# Designing a minibinder for a PepSY-like protein

The target, a putative PepSY-like beta-lactamase inhibitor from Flavobacterium: MKKQLTLLLTLITVNITLLSFAQEKKINTAQLPSTAQNFIKQNFKGATVTSAKLDKEMFDTDYDATLSNGVRINFDSKGNWDEIESRNGLPSSVIPKAISSYVAANFKGQNIVQIDKKIAGYDIELSNGTELEFDTAGKFLRIDD

The starting binder, 71 residues long: QKRFSSRERRKQFSRMLAAALQRYLAAVAATPDGEERLRALVRFVASVRRIERLYYNDPDEFERAAREMEQ

Co-folded model of the target and the binder:
Amino acid sequence: MKKQLTLLLTLITVNITLLSFAQEKKINTAQLPSTAQNFIKQNFKGATVTSAKLDKEMFDTDYDATLSNGVRINFDSKGNWDEIESRNGLPSSVIPKAISSYVAANFKGQNIVQIDKKIAGYDIELSNGTELEFDTAGKFLRIDD
Amino acid sequence: QKRFSSRERRKQFSRMLAAALQRYLAAVAATPDGEERLRALVRFVASVRRIERLYYNDPDEFERAAREMEQ
């Protein structure tokens, strides 16, 4: 009697919860975490935030900022960056020196256009589409296919 | 084959945890029996521990599991 209604309500609740909790919304610069705002000011002087987004899911919140110079940055819930992308190349201030040196020596003419900071190290994309992996110390590991 | 970015990994981690929670809630809603509810809780805890182990310690298997969950 109540079991079929309970199962139906549970199924509906489960589906609604999954769909409803995933939220993406535009925010202004002041709504970014202060850590993220300070990072942008320090490393991208002269650029302004042209758009920002909050992306909230049940167990994860992050922020995305697009700058006037075309740079895109993803920040975790604490405002620490984990991905930076720029078609025109990234400034050396956001790239570990060992990585910059390796790319300059081994991939002449290429710019680093994306850096992704992972638990185990860094993934790098070059302007020609080549993807490289480095460890947390910036030691080269491999080229990705 | 493109590996997940850190953002994609965090999103998939969140979605795996959400799926485990939803399976737990569905199992609890399907029965008033206390022992069956406790078994559902034990399965949920085991799922969370597996997901955390994969996320932190086995990134290739984590990504494979995440892709399987989607399709």

The site centred on an acidic patch that included target D55, D60, D62 and D82. It was flanked by a target loop carrying M58 and F59 and by the target stretch D116 to I119. The binder approached mainly with its N-terminal loop and helix 1.

All structures and binding effects here came from computation, not measurement. Each step made a few swaps in the best binder so far, called the template.

## Helix 1 and the N-terminal loop

Step 1 made the swaps Q1W and A18L. Q1 had no stable partner, while A18, in helix 1, rested on target M58 and F59. The bottom line was much poorer predicted binding. Binder L18 kept target F59 but traded M58 for S20, and binder S6 lost its hydrogen bonds to target D116. The larger side chain may have shifted the helix, though neither swap was tested alone.

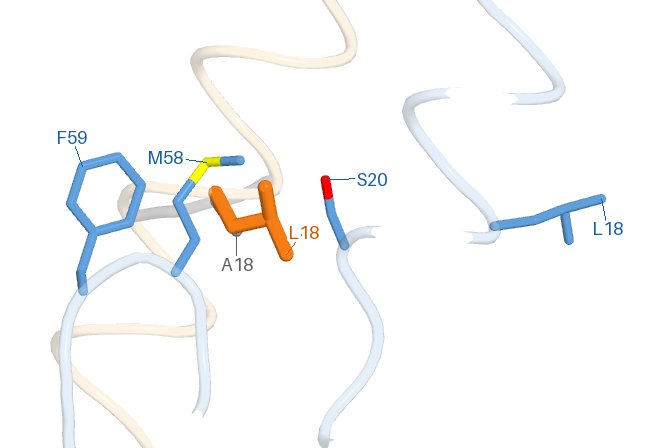
A18L near target S20, M58 and F59, with the old side chain gray, the new one orange and target residues blue. The close-ups each come from a single predicted structure, whose polar contacts are dashed; the discussion ignores those that don't recur across predictions.

Step 2 combined R3Y, R10V and Q22M. R3 lay near target K118, R10 formed salt bridges with target D60, D62 and D82, and Q22 touched target V14. This variant was predicted to bind far more loosely. No reliable pose emerged, plausibly because valine could not pair with the three carboxylates.

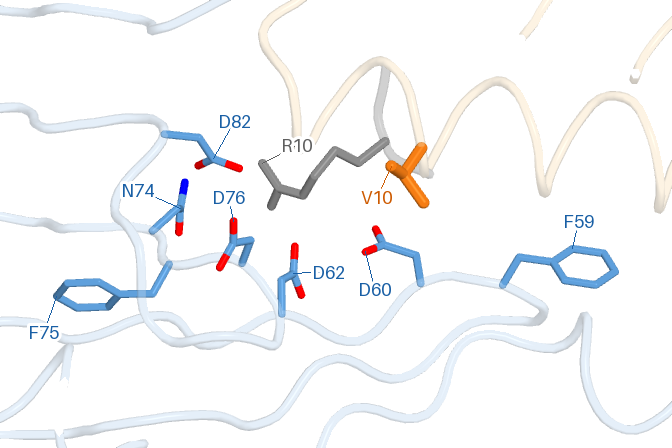
R10V beside target D60, D62 and D82.

Step 3 tried Q1Y, S6Y and R10M. Q1 was free, S6 hydrogen-bonded to target D116 and K117, and R10 sat in the acidic patch. Relative to the template, predicted binding was far worse. The binder could not be placed with confidence. Methionine is long but uncharged, which again suggested a need for charge at position 10, although Y6 might also have interfered.

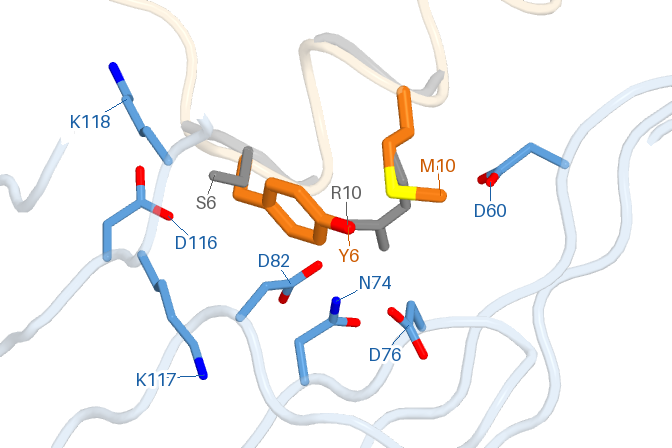
R10M and S6Y laid onto the template's pose, near target D60, D82 and D116.

Step 4 paired R15K with A26I, farther along helix 1. R15 formed a salt bridge with target E57, and A26 grazed target T10. The computed result was poorer binding. I26 packed against target L11, but K15 held no partner, and binder R7, K11 and A18 each lost some packing. The new contact apparently did not repay those losses.

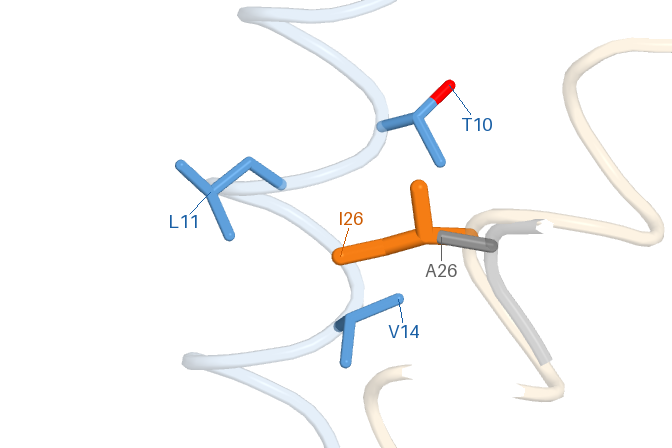
A26I near target T10, L11 and V14.

Step 5 put R3S and S5T into the N-terminal loop. R3 sat near the like charge of target K118, and S5 brushed target E83, D116 and K118. This binder was predicted to hold the target more tightly and became the template. S3 hydrogen-bonded to target K118, T5 packed against target D116, and binder K2 gained a salt bridge to target D144. Replacing repulsion with a hydrogen bond probably helped, though the swaps shared the credit.

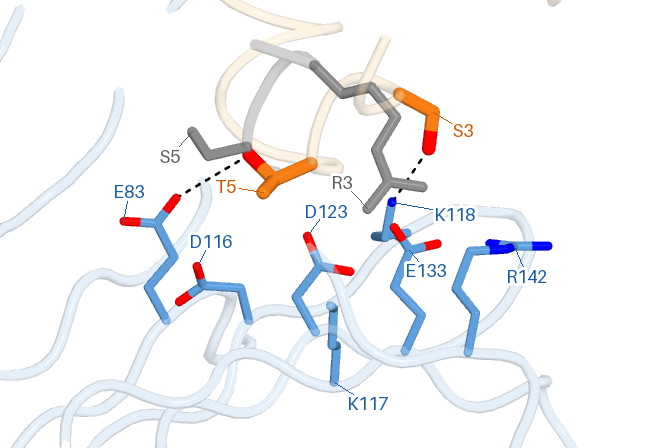
S5T and R3S near target E83, D116 and K118.

## The target-facing side of helix 1

Step 6 introduced K11Q, L21K and L41I. K11 formed salt bridges with target D55, D60 and D62, L21 lay on target M58, and L41, in helix 2, had no partner. Against the template, modelled binding was far worse. Q11 made no lasting contact, and binder S14 let go of target F59. K21 reached target I16, T17 and L19, and I41 reached target I12, suggesting a rearranged interface that lacked a charged anchor.

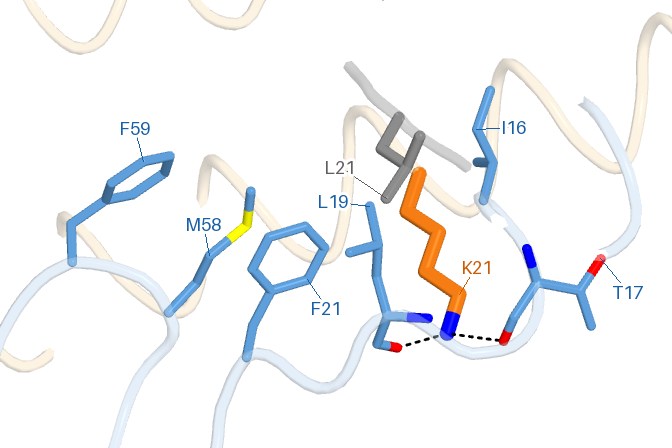
L21K with target I16, T17, L19 and M58.

Step 7 made S6N, R7K and A18T. S6 held target K117, R7 paired with target D55 and D62, and A18 touched target M58 and F59. The upshot was improved predicted binding, and all three swaps were carried forward. N6 kept the backbone pairing with target K117, packed against target K118 and hydrogen-bonded to the backbone of target I119. K7 lay on target N74 and E83 without the old salt bridges, and T18 touched target F59. Asparagine's longer polar reach was one possible cause.

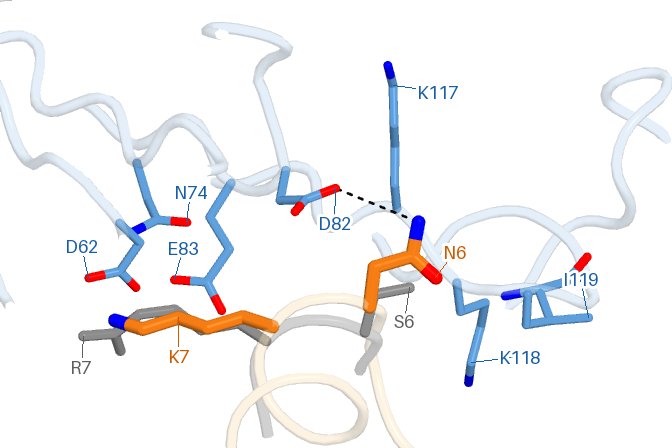
R7K and S6N among target N74, E83, K117 and I119.

Step 8 tried N6Y, L17K and Y56D. N6 engaged target K117 to I119, L17 lay on target F59, and Y56, in helix 2, had no steady partner in this template. The variant was expected to bind about like the template, which stayed. Y6 replaced the hydrogen bond to target I119 with packing, perhaps an even trade, and K17 still touched target F59.

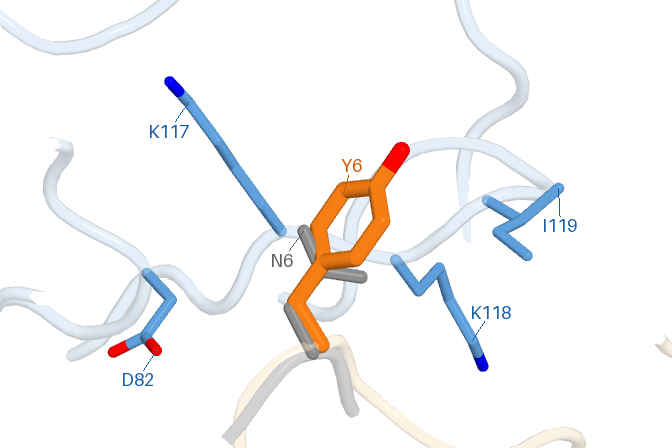
N6Y beside target K117, K118 and I119.

Step 9 combined R10L and K11E. Between them, R10 and K11 formed salt bridges with target D55, E57, D60, D62 and D82. Compared with the template, predicted binding fell sharply. There was no dependable pose, probably because two positive charges had gone and a negative one faced the acidic patch.

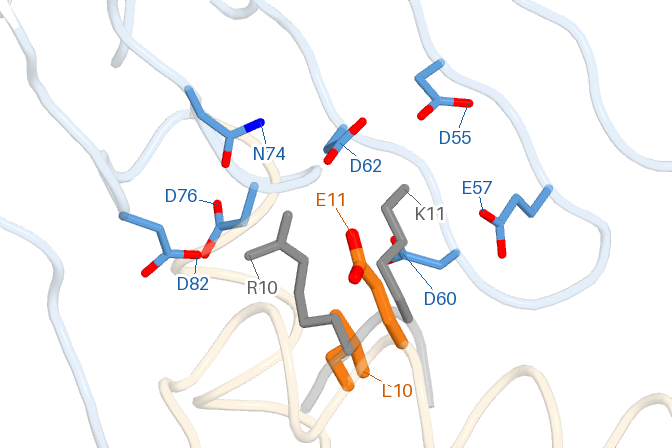
R10L and K11E laid onto the template's pose, facing target D55, D60, D62 and D82.

## Helix 2 and the contacts at target F59 and I119

Step 10 made L17K and R50T. L17 rested on target F59, while R50, in helix 2, had no regular contact. In sum, predicted binding was essentially unaffected, and the template was kept. T50 stayed free and K17 packed against target F59, presumably through the hydrocarbon part of its side chain.

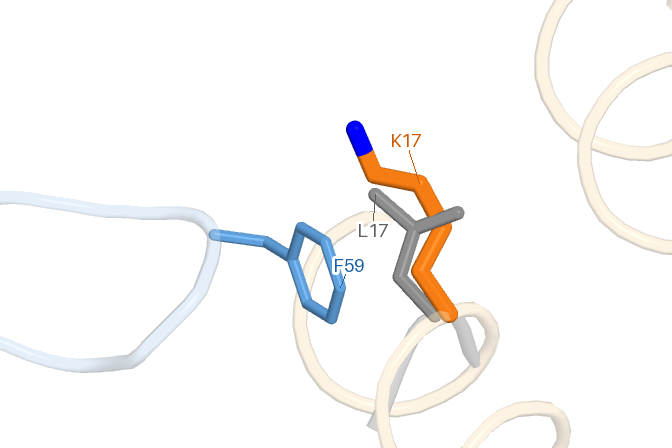
L17K at target F59, with the old binder laid onto the new pose.

Step 11 placed E35D and Y55F in helix 2, where neither old residue steadily touched the target. The variant was modelled as binding much like the template and was not adopted. F55 stayed free, and D35 formed a salt bridge with the target's K2. Such peripheral pairs may add little because water competes for both charges.

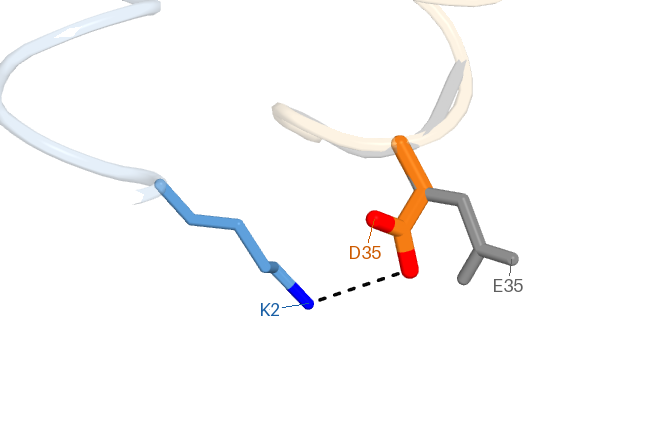
E35D near target K2, with the old binder laid onto the new pose.

Step 12 returned to helix 1 with R9L and L17F. R9 lay against target I119, and L17 against target F59. Relative to the template, computed binding was far worse. Both new residues kept those partners, and binder Y24 gained a hydrogen bond to target T13. The contacts did not explain the loss.

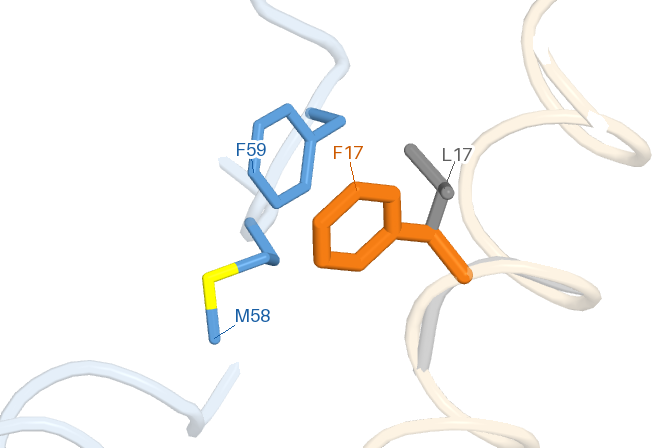
L17F near target M58 and F59, with the old binder laid onto the new pose.

Step 13 tried N6G, L17A and P59N. N6 held target K117 to I119, L17 touched target F59, and P59, in helix 3, grazed target I119. The net prediction was poorer binding. A17 and N59 kept those partners, but G6 retained only the backbone bond to target K117. Lost side-chain contacts and glycine's flexibility were likely contributors.

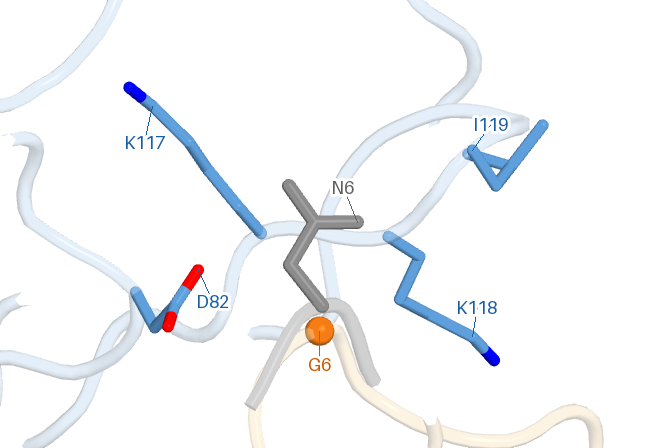
N6G beside target K117, K118 and I119.

## The acidic patch and its borders

Step 14 paired R10L with K11N, replacing two residues that shared target D60 and D62. This binder was predicted to hold the target far more loosely. It found no convincing pose. Since asparagine is neutral, the repulsion proposed in step 9 seemed unnecessary: losing both basic side chains was enough.

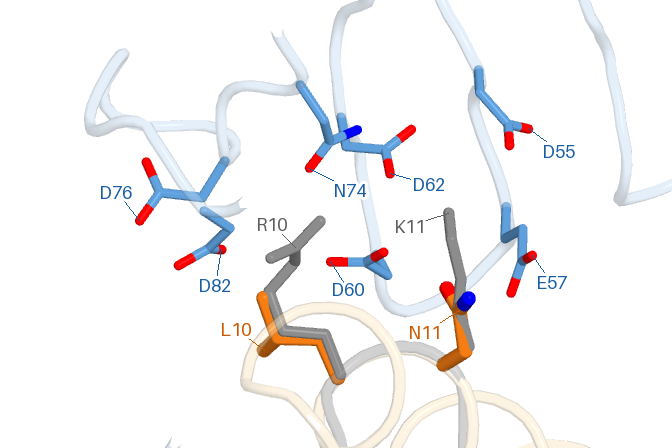
R10L and K11N laid onto the template's pose, facing target D55, D60, D62 and D82.

Step 15 made N6Q, K7R and T18S. N6 bonded to the backbone of target I119, K7 lay on target N74 and E83, and T18 touched target F59. Next to the template, the variant was expected to bind worse. Q6 bonded to the backbone of target K118 instead, and S18 only skimmed target M58 and F59. Those changes may have outweighed R7's new salt bridges to target D62, D64 and E83.

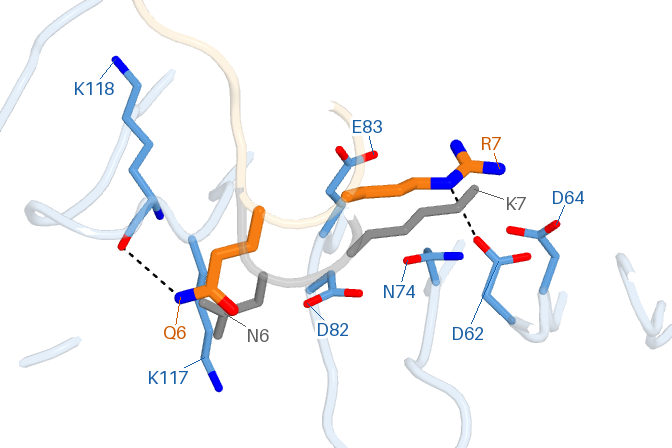
K7R and N6Q among target D62, D64, E83 and K118.

Step 16 combined R9M and R53D. R9 touched target I119, and R53, in helix 2, had no fixed partner. The computed verdict was little change in binding, so the template stood. M9 only brushed target I119 and D53 stayed free, suggesting that neither arginine was essential.

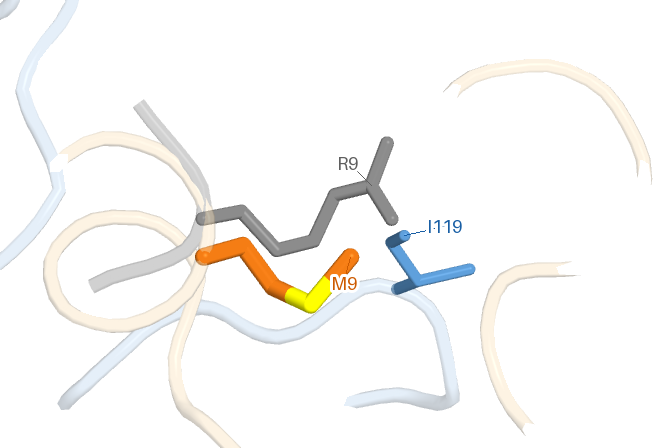
R9M beside target I119.

## Along helix 1

Step 17 introduced F13R in helix 1 and P32D in the following loop. Neither old residue had a lasting target contact. The variant was predicted to bind more tightly and became the template. R13 hydrogen-bonded to the backbone of target F59, and binder L21 gained packing on that residue, while D32 stayed free. This pointed to the arginine's long reach, although the swaps were not separated.

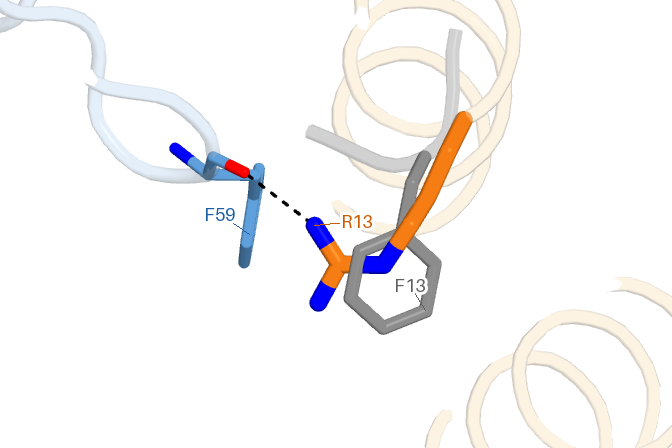
F13R beside target F59.

Step 18 tried Q22E and L25F, where neither old residue held the target in this template. Relative to it, predicted binding was about the same, and the swaps were dropped. The new residues found no partners either, so this stretch probably lay outside the main interface.

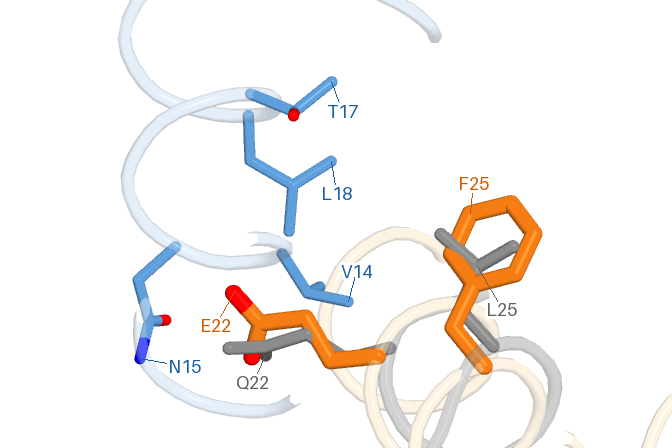
Q22E and L25F with target V14, N15, T17 and L18.

Step 19 made K7R and R9M. K7 touched target N74 and now paired with target E83, while R9 lay on target I119. The bottom line was essentially unchanged predicted binding, and the template remained. R7 added salt bridges to target D62 and D64, while M9 only grazed target I119. As R9M had seemed harmless in step 16, either basic residue appeared to suit position 7.

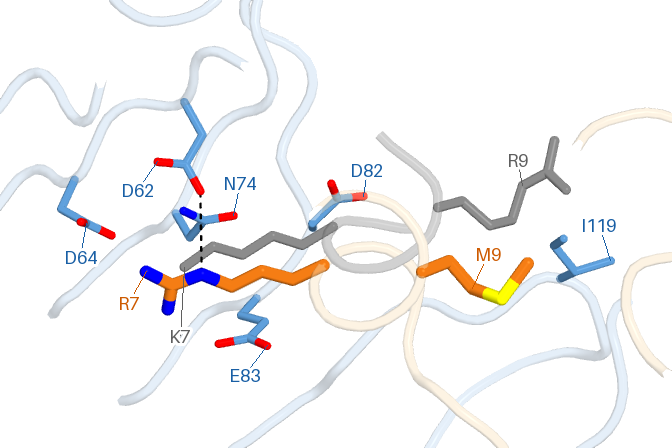
K7R and R9M near target D62, D64, E83 and I119.

## What the target wanted

The best design came from step 17 and carried R3S, S5T, S6N, R7K, F13R, A18T and P32D. It had a confidently modelled interface and was predicted to bind far better than the start.

Its sequence: QKSFTNKERRKQRSRMLTAALQRYLAAVAATDDGEERLRALVRFVASVRRIERLYYNDPDEFERAAREMEQ

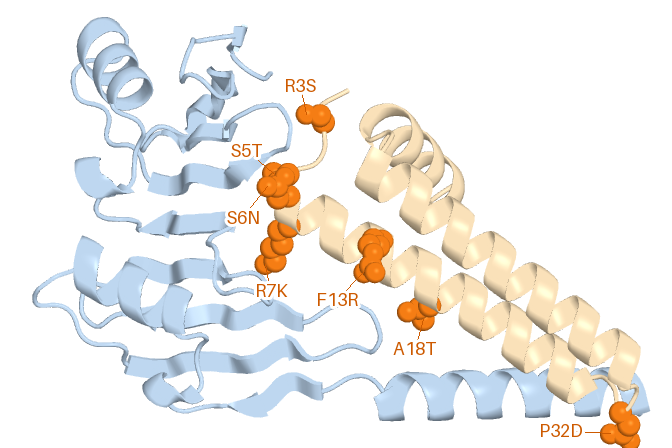
The final complex, with the target pale blue, the binder pale orange and side chains that differ from the start as orange spheres.

Above all, the predictions favored positive side chains at binder positions 10 and 11, where arginine and lysine engaged target D55, E57, D60, D62 and D82. Every variant that replaced either fared far worse, though always alongside another swap. Position 7 accepted lysine or arginine.

Along target D116 to I119, the favored set was a small neutral hydrogen-bonding residue at binder position 3, threonine at 5 and asparagine at 6, with binder K2 reaching nearby carboxylates. Around target F59, it was binder R13 bonding to the backbone, with S14, L17 and L21 supplying packing. Lysine also served at 17.

The predictions argued against neutral or acidic residues at 10 and 11 and, less certainly, against glycine at 6, leucine at 18 and the pairing of R9L with L17F. Extra salt bridges did not reliably help, and no variant with a swap in helix 2 improved predicted binding.